Edits to an antibody against a galactitol-specific IIB component

The target is the galactitol-specific IIB component of a phosphotransferase system from Bacillota.

Target sequence: MKILTVCGAGQGTSLLLKMNIQEIADELDLDVEVDNTSISTAKTANADLILAGEYHAENAEELEKPVITVEDFMDKEEIKHKLEEFLKKGE

Starting antibody Fv, numbered sequentially along each chain: VH: EVQLVESGGGVVQPGGSLRLSCAVSGFTPINHWTHWVRQAPGKGLDWVSLIKAESGKTYYADSVKGRFTISRDSSKNSLYLQMNSLRTEDTALYYCAKSILLESPDGLSSALIWGQGTMVTVSS VL: DIQMTQSPSSLSASVGDRVTITCRASQSISSDLNWYQQKPGKAPKLLIYVASSLYSGVPSRFSGSGSGTDFTLTISSLQPEDFATYYCQQKDNIPRTFGPGTKVDIK

Predicted structure:
């Protein structure tokens, strides 16, 4: 499963979001690839899921791909809950 | 739905090599890790290796590190274990195992489903 | 690596007995513990996941409890088909280590 993160709040925040998603995936034995990208690159990328900050959420939804809006990239529990809800739909 | 079939076991002398295969059948929309687990006759379960196919990252038990190599061919949905420099203590039934997602009151978790195993005997 | 121990290593009990098997982790694993049953000549099968959740199709006489380092599998009324070896497995860390197993023989 390929996941793209879209964040405009600085490089450290994008890397933290990527690390948190990878950590959650490892807790579930999920085989994922997580990359951070820009919204423009995401338009042409092949991905199964996009995680975006609120600033980018409206633009990401125009990509016609599944999008999760993340309010706080430092909140691993928010990300975990939202990712789990997405995974339940895939089952 | 998901089925795992191991093959490639046999009898080999110490220092020899074998390559085990695991054919994974059945469709799942979400990929999970796959593992090798072994069981010596009359003994317990002994975790051997896993692969994260998307990143290519691999993990090994200390007892096999440097001698065994796990790999995956995603085009064939197959898992492999190349076993080199085999020792008598590597004699075991080798299982292929795959993680599955399960719901619990507190969220998601994972557990293993198993193949039937393939027997490896290392004897002089 | 997280070391797993089980007690007892083996037991014999009569049909209808209550059987208790313990599993201990060398460090806290929260509730990240699964129980597997292995009958002779067969592959392991999942019984219980996340310490206490019963897998689909598993009889209700099986139950699990515990968190942190100490976990228990209970068979409330032992049946002839429960002759097997029982393994715990932690999934808090890599490698996903197993306990040494508890063999249950029926008298």
């Amino acid at each position: 499963m390929k996941i793209l993160t879209v964040c405009g709040a600085g490089q450290g925040t994008s890397l933290l979001l990527k690390m948190n998603i990878q950590e959650i995936a490892d807790e579930l034995d999920l085989d994922v690839e997580v990359d951070n990208t820009s919204i423009s690159t995401a338009k042409t990328a092949n991905a199964d899921l996009i995680l975006a900050g609120e600033y980018h959420a409206e633009n990401a939804e125009e990509l016609e791909k599944p999008v999760i809006t993340v309010e706080d990239f430092m909140d691993k529990e928010e990300i975990k809950h939202k990712l789990e809800e997405f995974l339940k739909k895939g089952e | 739905e998901v089925q795992l079939v191991e093959s490639g076991g046999g009898v080999v002398q110490p220092g020899g090599s074998l390559r085990l295969s695991c054919a994974v059948s059945g469709f799942t929309p979400i990929n999970h890790w796959t593992h090798w687990v072994r069981q010596a006759p009359g003994k317990g379960l002994d975790w051997v290796s896993l692969i994260k196919a998307e990143s290519g990252k691999t993990y090994y038990a200390d007892s096999v590190k440097g001698r065994f190599t796990i790999s995956r061919d995603s085009s064939k949905n197959s898992l492999y274990l190349q076993m080199n420099s085999l020792r008598t203590e590597d004699t075991a039934l080798y299982y292929c195992a795959k993680s599955i997602l399960l719901e619990s009151p507190d969220g998601l978790s994972s557990a293993l489903i198993w193949g039937q195993g393939t027997m490896v005997t290392v004897s002089s | 690596d997280i070391q797993m121990t089980q007690s007892p290593s083996s037991l014999s009990a009569s049909v209808g007995d209550r059987v208790t098997i313990t599993c201990r982790a060398s460090q806290s694993i929260s509730s990240d513990l699964n129980w597997y049953q292995q009958k002779p000549g067969k592959a392991p099968k999942l019984l219980i996941y996340v310490a206490s959740s019963l897998y689909s199709g598993v009889p209700s006489r099986f139950s699990g409890s515990g968190s942190g380092t100490d976990f228990t599998l209970t068979i409330s009324s032992l049946q002839p088909e429960d002759f097997a070896t029982y393994y715990c497995q932690q999934k808090d860390n890599i490698p996903r280590t197993f306990g040494p197993g508890t063999k249950v023989d029926i008298k």

All structures and binding effects described here are computed predictions, not measurements.

The first candidate puts arginine in place of heavy-chain Glu54 and tyrosine in place of heavy-chain Leu108. Glu54 lies against target Asp31 and Val32, near the like charges of Asp31 and Glu33, while Leu108 nestles among target Leu28, Glu84, Leu87 and Lys88. Versus the reference, meaning the best design so far and here the starting one, the candidate is predicted to bind far worse. No reliable bound arrangement emerges, so neither edit can be singled out.

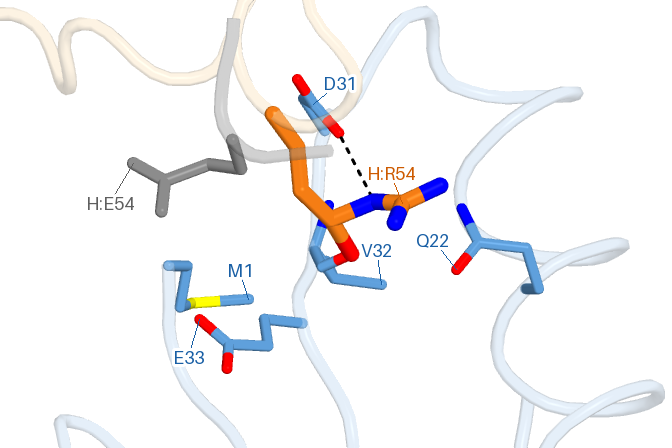
Arginine (orange) in place of heavy-chain Glu54 (gray), with target residues in blue, including Asp31, Val32 and Glu33. In every panel, a dashed line is a polar contact in that particular model; the text goes by what most predictions agree on, which may be fewer bonds.

The next candidate has tryptophan in place of heavy-chain Glu54 and serine in place of heavy-chain Leu101, which touches target Leu28 and Glu91. Taken together, the edits appear to disfavor predicted binding strongly. The model again cannot place the antibody with confidence. Added bulk at one site or lost nonpolar surface at the other could be responsible.

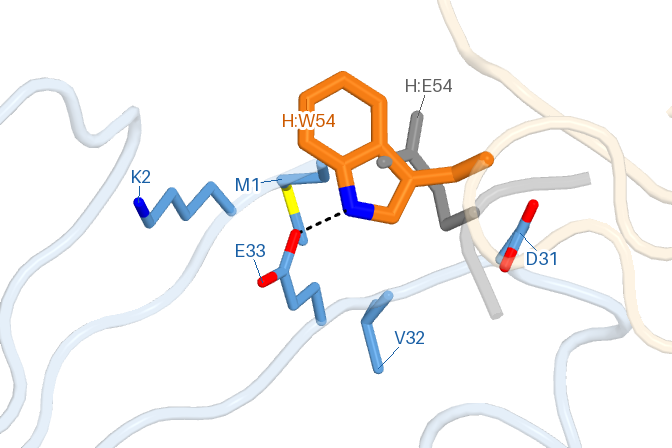
Tryptophan in place of heavy-chain Glu54, near target Met1, Lys2, Asp31, Val32 and Glu33.

Tyrosine in place of heavy-chain Glu54, beside the same acidic target strand, is then tried alone. The modelled interface is likely worse than that of the reference. Tyrosine keeps a backbone hydrogen bond to target Asp31, adds a bond to the backbone of Met1, and lies against Met1, Asp31, Val32 and Glu33. These seemingly favorable contacts do not explain the loss.

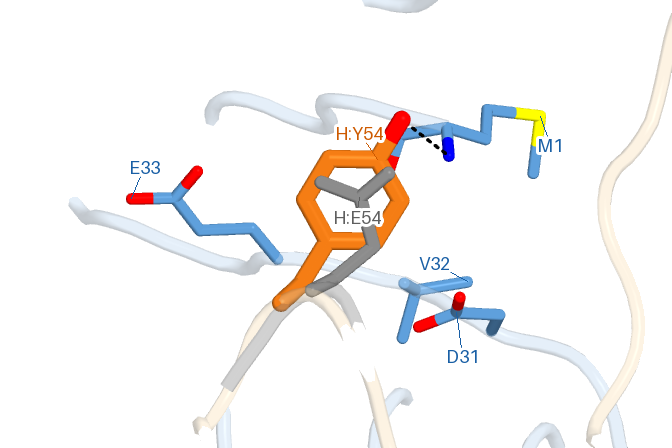
Tyrosine in place of heavy-chain Glu54, with target Met1, Asp31, Val32 and Glu33.

Another candidate places aspartate at heavy-chain Asn31 and serine at heavy-chain His32. Asn31 forms a backbone-to-backbone hydrogen bond with target Asp31, and His32 rests on target Asp29 and Leu30. Judged against the reference, the predicted hold is firmer, and both edits are carried forward. The backbone bond survives, serine only grazes the target, and heavy-chain Leu101 now reaches target Leu30. A smaller residue at 32 may let the neighboring loops settle, although the two edits are not separated.

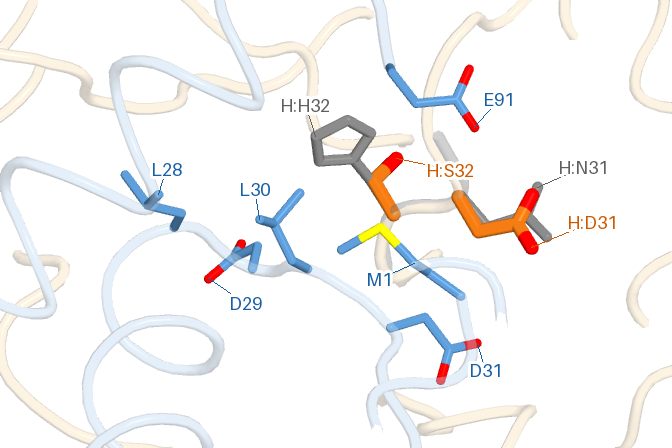
Aspartate and serine in place of heavy-chain Asn31 and His32, near target Asp29, Leu30 and Asp31.

On this background, tyrosine in place of heavy-chain Glu54 is paired with leucine in place of heavy-chain Ser55. Glu54 touches target Asp31, Val32 and Glu33, whereas Ser55 has no lasting contact. Swapping in the pair is expected to make a stronger binder, which becomes the reference. Tyrosine makes the same contacts as before, leucine brushes target Gln22, Asp31 and Val32, and heavy-chain Leu101 gains target Leu87. Since tyrosine alone loses ground, the gain probably depends on Leu55 or on the earlier edits at 31 and 32.

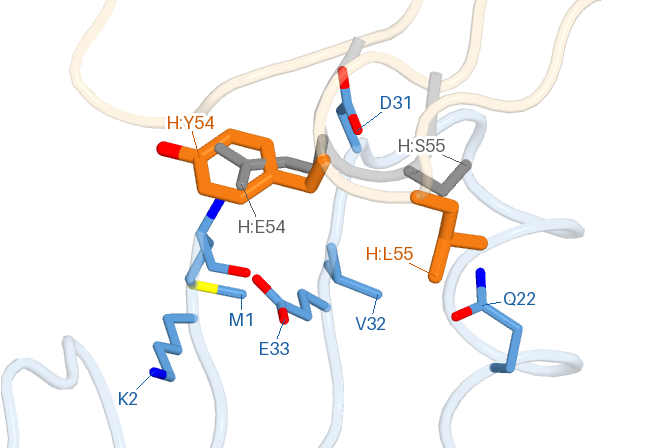
Tyrosine and leucine in place of heavy-chain Glu54 and Ser55, near target Met1, Gln22, Asp31, Val32 and Glu33.

Next come isoleucine in place of heavy-chain Ser109 and asparagine in place of light-chain Arg96. Ser109 skims target Leu28, while Arg96 forms a salt bridge with target Asp29 and a hydrogen bond to the backbone of Asp26. Versus the reference, the candidate is predicted to bind far worse. Neither new residue keeps in touch with the target. Losing the arginine is a plausible cause, since asparagine has neither its reach nor its charge, but isoleucine may contribute.

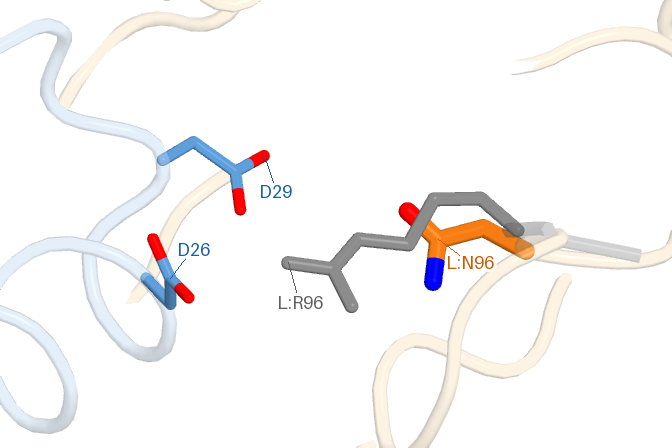
Asparagine in place of light-chain Arg96, with target Asp26 and Asp29.

Threonine in place of light-chain Ser53 alters a residue with no persistent target contact. On its own, the edit appears neutral for predicted binding, and it is not kept. Threonine also stays clear of the target, so its extra methyl group presumably has nothing to engage.

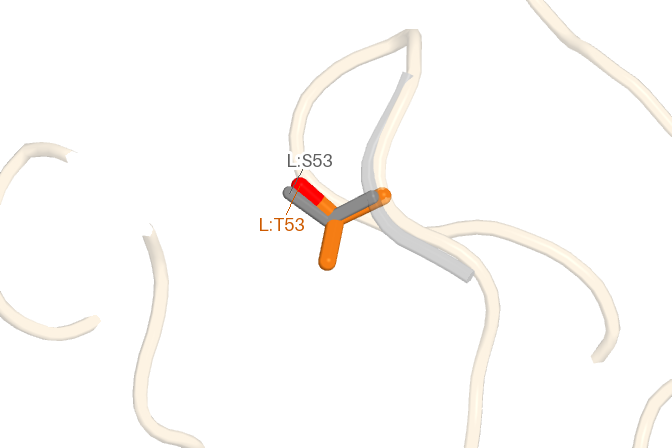
Threonine in place of light-chain Ser53, with no target residue near enough to show.

The following candidate has tryptophan in place of heavy-chain Ile51 and tyrosine in place of heavy-chain Ser110. Ile51 scarcely meets target Asp31, while Ser110 sits against target Leu28 and hydrogen-bonds to its backbone. The computed interface is likely far worse than that of the reference. No dependable complex is found. Both edits add large rings, so crowding is a reasonable guess.

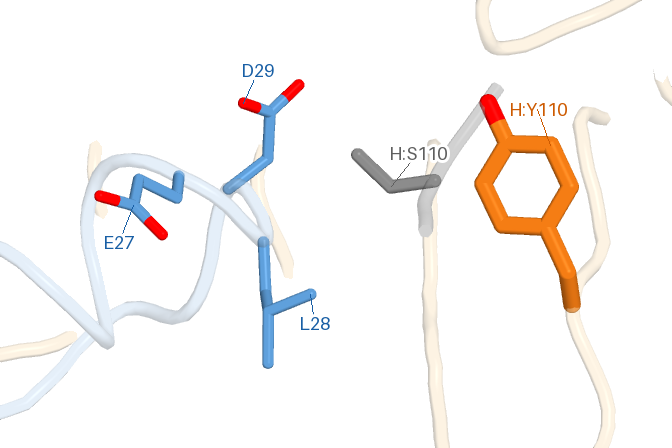
Tyrosine in place of heavy-chain Ser110, laid onto the earlier design's pose beside target Glu27, Leu28 and Asp29.

Lysine in place of heavy-chain Ser32 lengthens a residue that only grazes target Asp29, Leu30 and Asp31. The modelled hold is neither clearly firmer nor looser than that of the reference, so serine stays. Lysine forms a salt bridge with target Glu91, but heavy-chain Trp33 loses its packing against target Leu30, and heavy-chain Leu108 parts from target Leu28. The gains and losses may cancel.

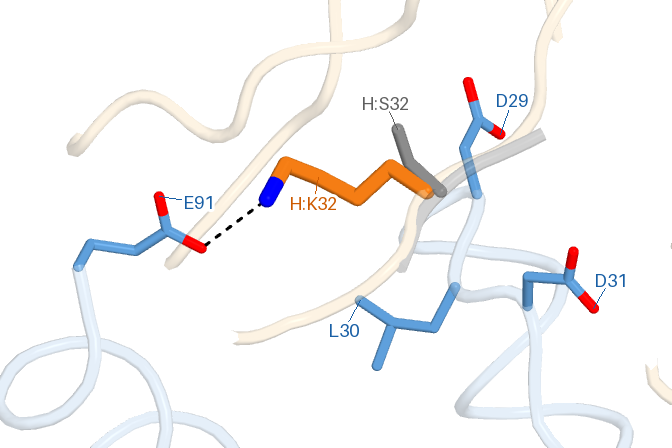
Lysine in place of heavy-chain Ser32, with target Asp29, Leu30, Asp31 and Glu91.

Arginine in place of heavy-chain Tyr54 is combined with glycine in place of heavy-chain Ser110. The tyrosine covers target Met1 and Asp31 through Glu33, and the serine bonds to target Leu28. These swaps are expected to leave a much weaker binder. Arginine forms a salt bridge with target Glu33 but lacks the ring's broad packing and its bond to Met1, while glycine gives up Leu28. One new charge pair apparently cannot repay the combined losses.

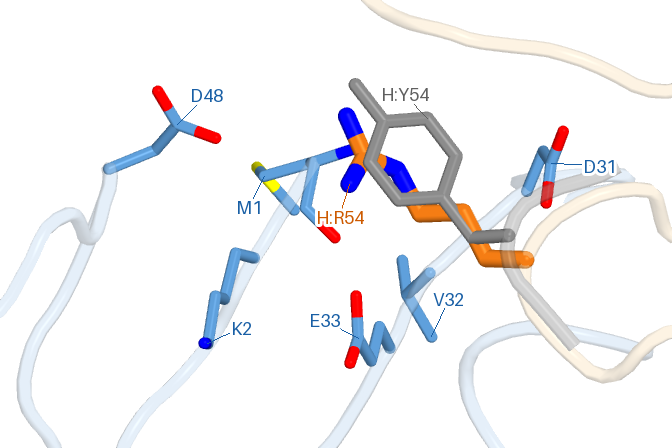
Arginine in place of heavy-chain Tyr54, near target Met1, Asp31, Val32 and Glu33.

Phenylalanine in place of heavy-chain Leu55 changes a residue in light contact with target Gln22, Asp31 and Val32. Versus the reference, predicted binding is far worse. The antibody has no trustworthy placement from which to read contacts. A site that accepts serine and leucine may lack room for a rigid ring.

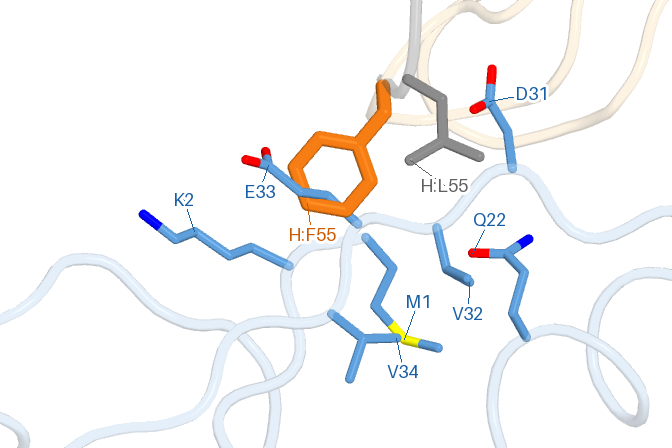
Phenylalanine in place of heavy-chain Leu55, laid onto the earlier design's pose near target Gln22, Asp31 and Val32.

Lysine in place of heavy-chain Ile51 comes with aspartate in place of heavy-chain Ala53. Both old residues meet target Asp31, Ile51 marginally and Ala53 through a backbone hydrogen bond. Together, the edits appear strongly unfavorable to computed binding. The bound arrangement is uncertain, but aspartate could repel target Asp31, and lysine could disturb the nonpolar packing that supports its own loop.

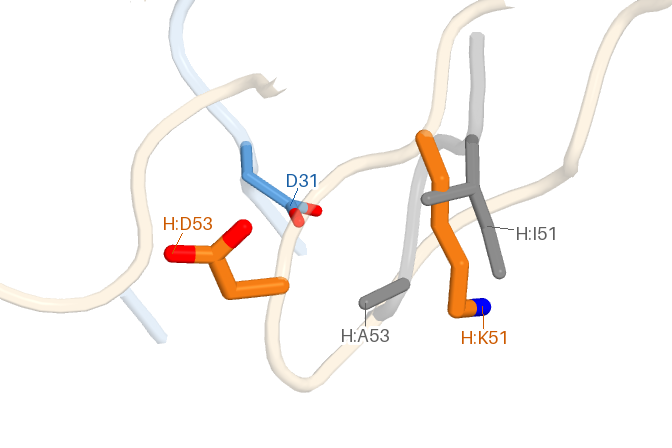
Lysine and aspartate in place of heavy-chain Ile51 and Ala53, laid onto the earlier design's pose beside target Asp31.

Leucine in place of heavy-chain Ser32 revisits the slight contact with target Asp29, Leu30 and Asp31. The predicted interface is likely better than that of the reference, and the edit is carried forward. Leucine settles against target Asp29 and Leu30, while heavy-chain Leu101 releases Leu30. The original histidine touches these same residues, so the benefit probably lies in how a branched, nonpolar side chain fits them, beyond simply reaching them.

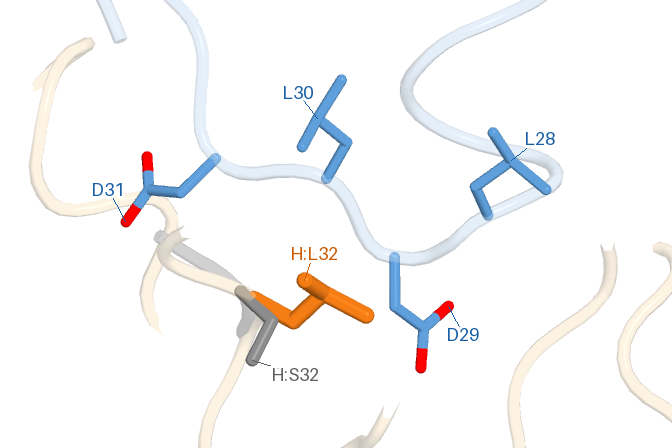
Leucine in place of heavy-chain Ser32, with target Leu28, Asp29, Leu30 and Asp31.

Tyrosine in place of heavy-chain Ser99 replaces a residue that touches and hydrogen-bonds to target Asp29. Judged against the reference, the predicted hold is much looser. Tyrosine still touches Asp29 but loses the bond, and heavy-chain Leu108 slips off target Leu28. The ring probably carries its hydroxyl too far out to do the work of serine.

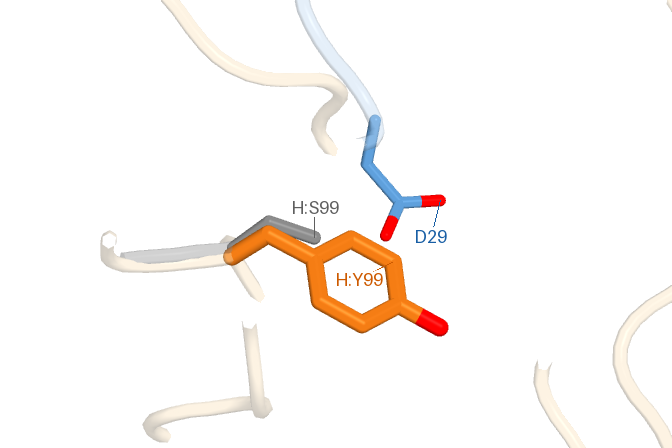
Tyrosine in place of heavy-chain Ser99, with target Asp29.

Another candidate has aspartate in place of heavy-chain Tyr54 and glycine in place of heavy-chain Ser99. The former spans target Met1 and Asp31 through Glu33, and the latter bonds to target Asp29. Swapping these in is expected to give a weaker binder. Aspartate touches only target Gln22, and glycine makes no stable contact. Repulsion from the acidic strand and the missing hydroxyl may both contribute.

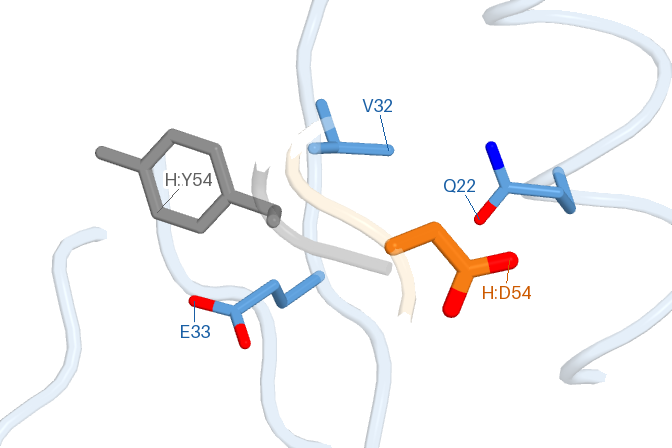
Aspartate in place of heavy-chain Tyr54, with the old binder laid onto the new pose near target Gln22, Val32 and Glu33.

Proline in place of heavy-chain Glu103 accompanies isoleucine in place of heavy-chain Leu108. Glu103 leans on target Lys88, while Leu108 contacts target Leu28, Glu84, Leu87 and Lys88 and bonds through its backbone to Glu84. Versus the reference, the pair is predicted to bind far worse. Isoleucine keeps those neighbors but loses the bond, proline leaves the target, and heavy-chain Arg72 loses its salt bridge with target Asp31. Both new residues restrict the backbone, so the loop may be reshaped.

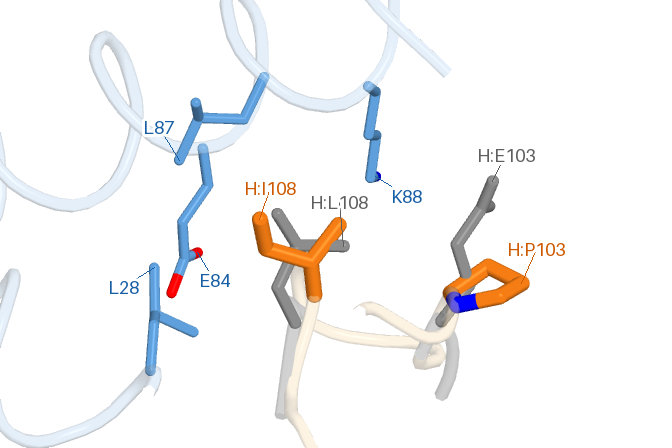
Proline and isoleucine in place of heavy-chain Glu103 and Leu108, with target Leu28, Glu84, Leu87 and Lys88.

Histidine in place of heavy-chain Gly107 adds a side chain where the loop just brushes target Glu84. On its own, the edit appears to disfavor modelled binding strongly. Local contact remains slight, but heavy-chain Asp31 loses its backbone bond with target Asp31, and heavy-chain Trp33 loses its bond to target Leu30, although other bonds form. Glycine may permit a loop shape on which distant contacts depend.

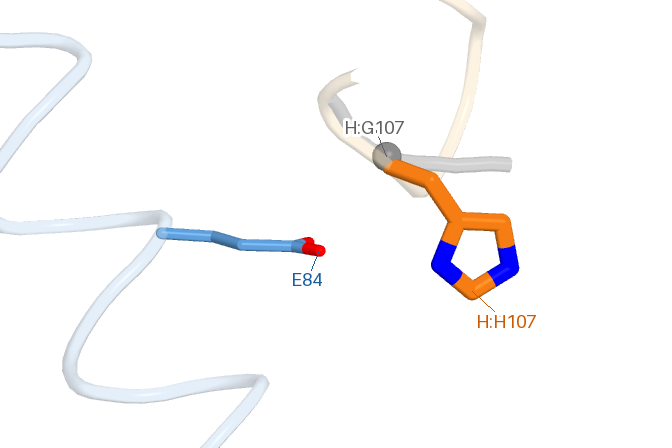
Histidine in place of heavy-chain Gly107, with target Glu84.

Arginine in place of heavy-chain Leu32 changes the residue resting on target Asp29 and Leu30. The computed interface is likely far worse than that of the reference. Arginine retains only Leu30, and heavy-chain Ile30, Arg72 and Leu108 lose contacts with target Leu87, Asp31 and Leu28, respectively. As with lysine, a long charged side chain seems to unsettle nearby packing, here without a compensating salt bridge.

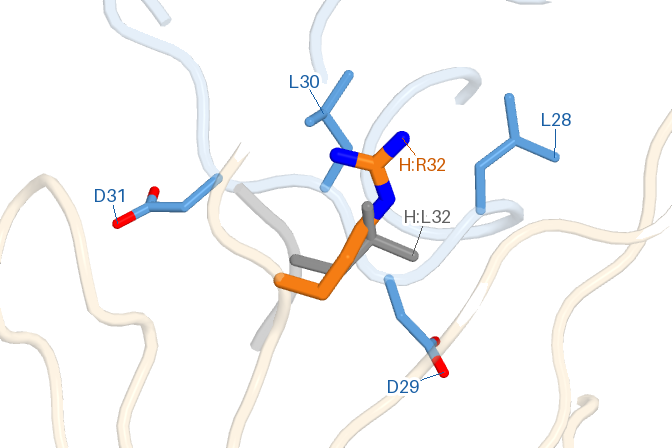
Arginine in place of heavy-chain Leu32, with target Leu28, Asp29, Leu30 and Asp31.

The best design overall carries heavy-chain Asp31, Leu32, Tyr54 and Leu55, with the light chain unchanged. It is predicted to bind far better than the starting antibody, and its interface is modelled with confidence.

Final sequence: VH: EVQLVESGGGVVQPGGSLRLSCAVSGFTPIDLWTHWVRQAPGKGLDWVSLIKAYLGKTYYADSVKGRFTISRDSSKNSLYLQMNSLRTEDTALYYCAKSILLESPDGLSSALIWGQGTMVTVSS VL: DIQMTQSPSSLSASVGDRVTITCRASQSISSDLNWYQQKPGKAPKLLIYVASSLYSGVPSRFSGSGSGTDFTLTISSLQPEDFATYYCQQKDNIPRTFGPGTKVDIK

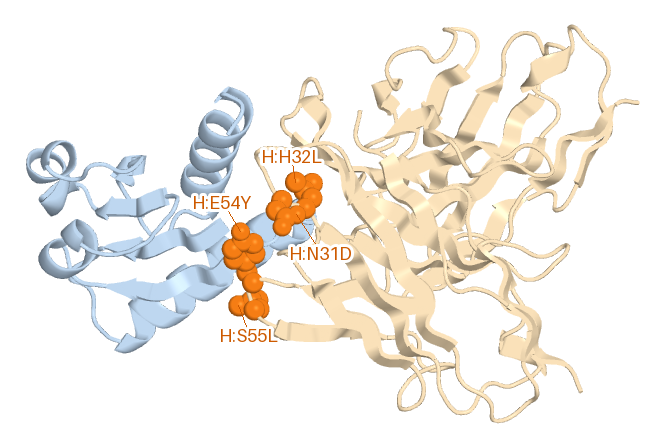
The final complex, with the target pale blue, the antibody pale orange and the side chains that differ from the start as orange spheres.

The predictions favor a binder that grips the acidic target stretch from Asp26 to Glu33. Heavy-chain residues 31, 33, 53 and 54 supply backbone hydrogen bonds, with the Trp33 ring adding broad packing. Positive charges belong at particular sites: heavy-chain Lys52 faces target Asp26, heavy-chain Arg72 faces target Asp31, and light-chain Lys91 and Arg96 face target Asp29. Small hydroxyl side chains suit heavy-chain 99 and 110, where they bond to target Asp29 and the Leu28 backbone.

Around this polar center, the predictions favor moderately sized nonpolar residues: leucine at heavy-chain 32 against target Leu30, and leucines at heavy-chain 101 and 108 against target Leu28 and Leu87. Tyrosine at heavy-chain 54 is favored only in company with Leu55 and the edited first loop, and glycine is best kept at heavy-chain 107. The models argue against aromatic bulk at heavy-chain 55 or 99 and arginine at heavy-chain 32. Less certainly, because the edits come in pairs, they argue against disturbing heavy-chain Ile51, Leu108 and Ser110 or light-chain Arg96. Acidic as this site is, no candidate that adds a lysine or arginine improves predicted binding, so a new salt bridge seems a poor trade for existing fit.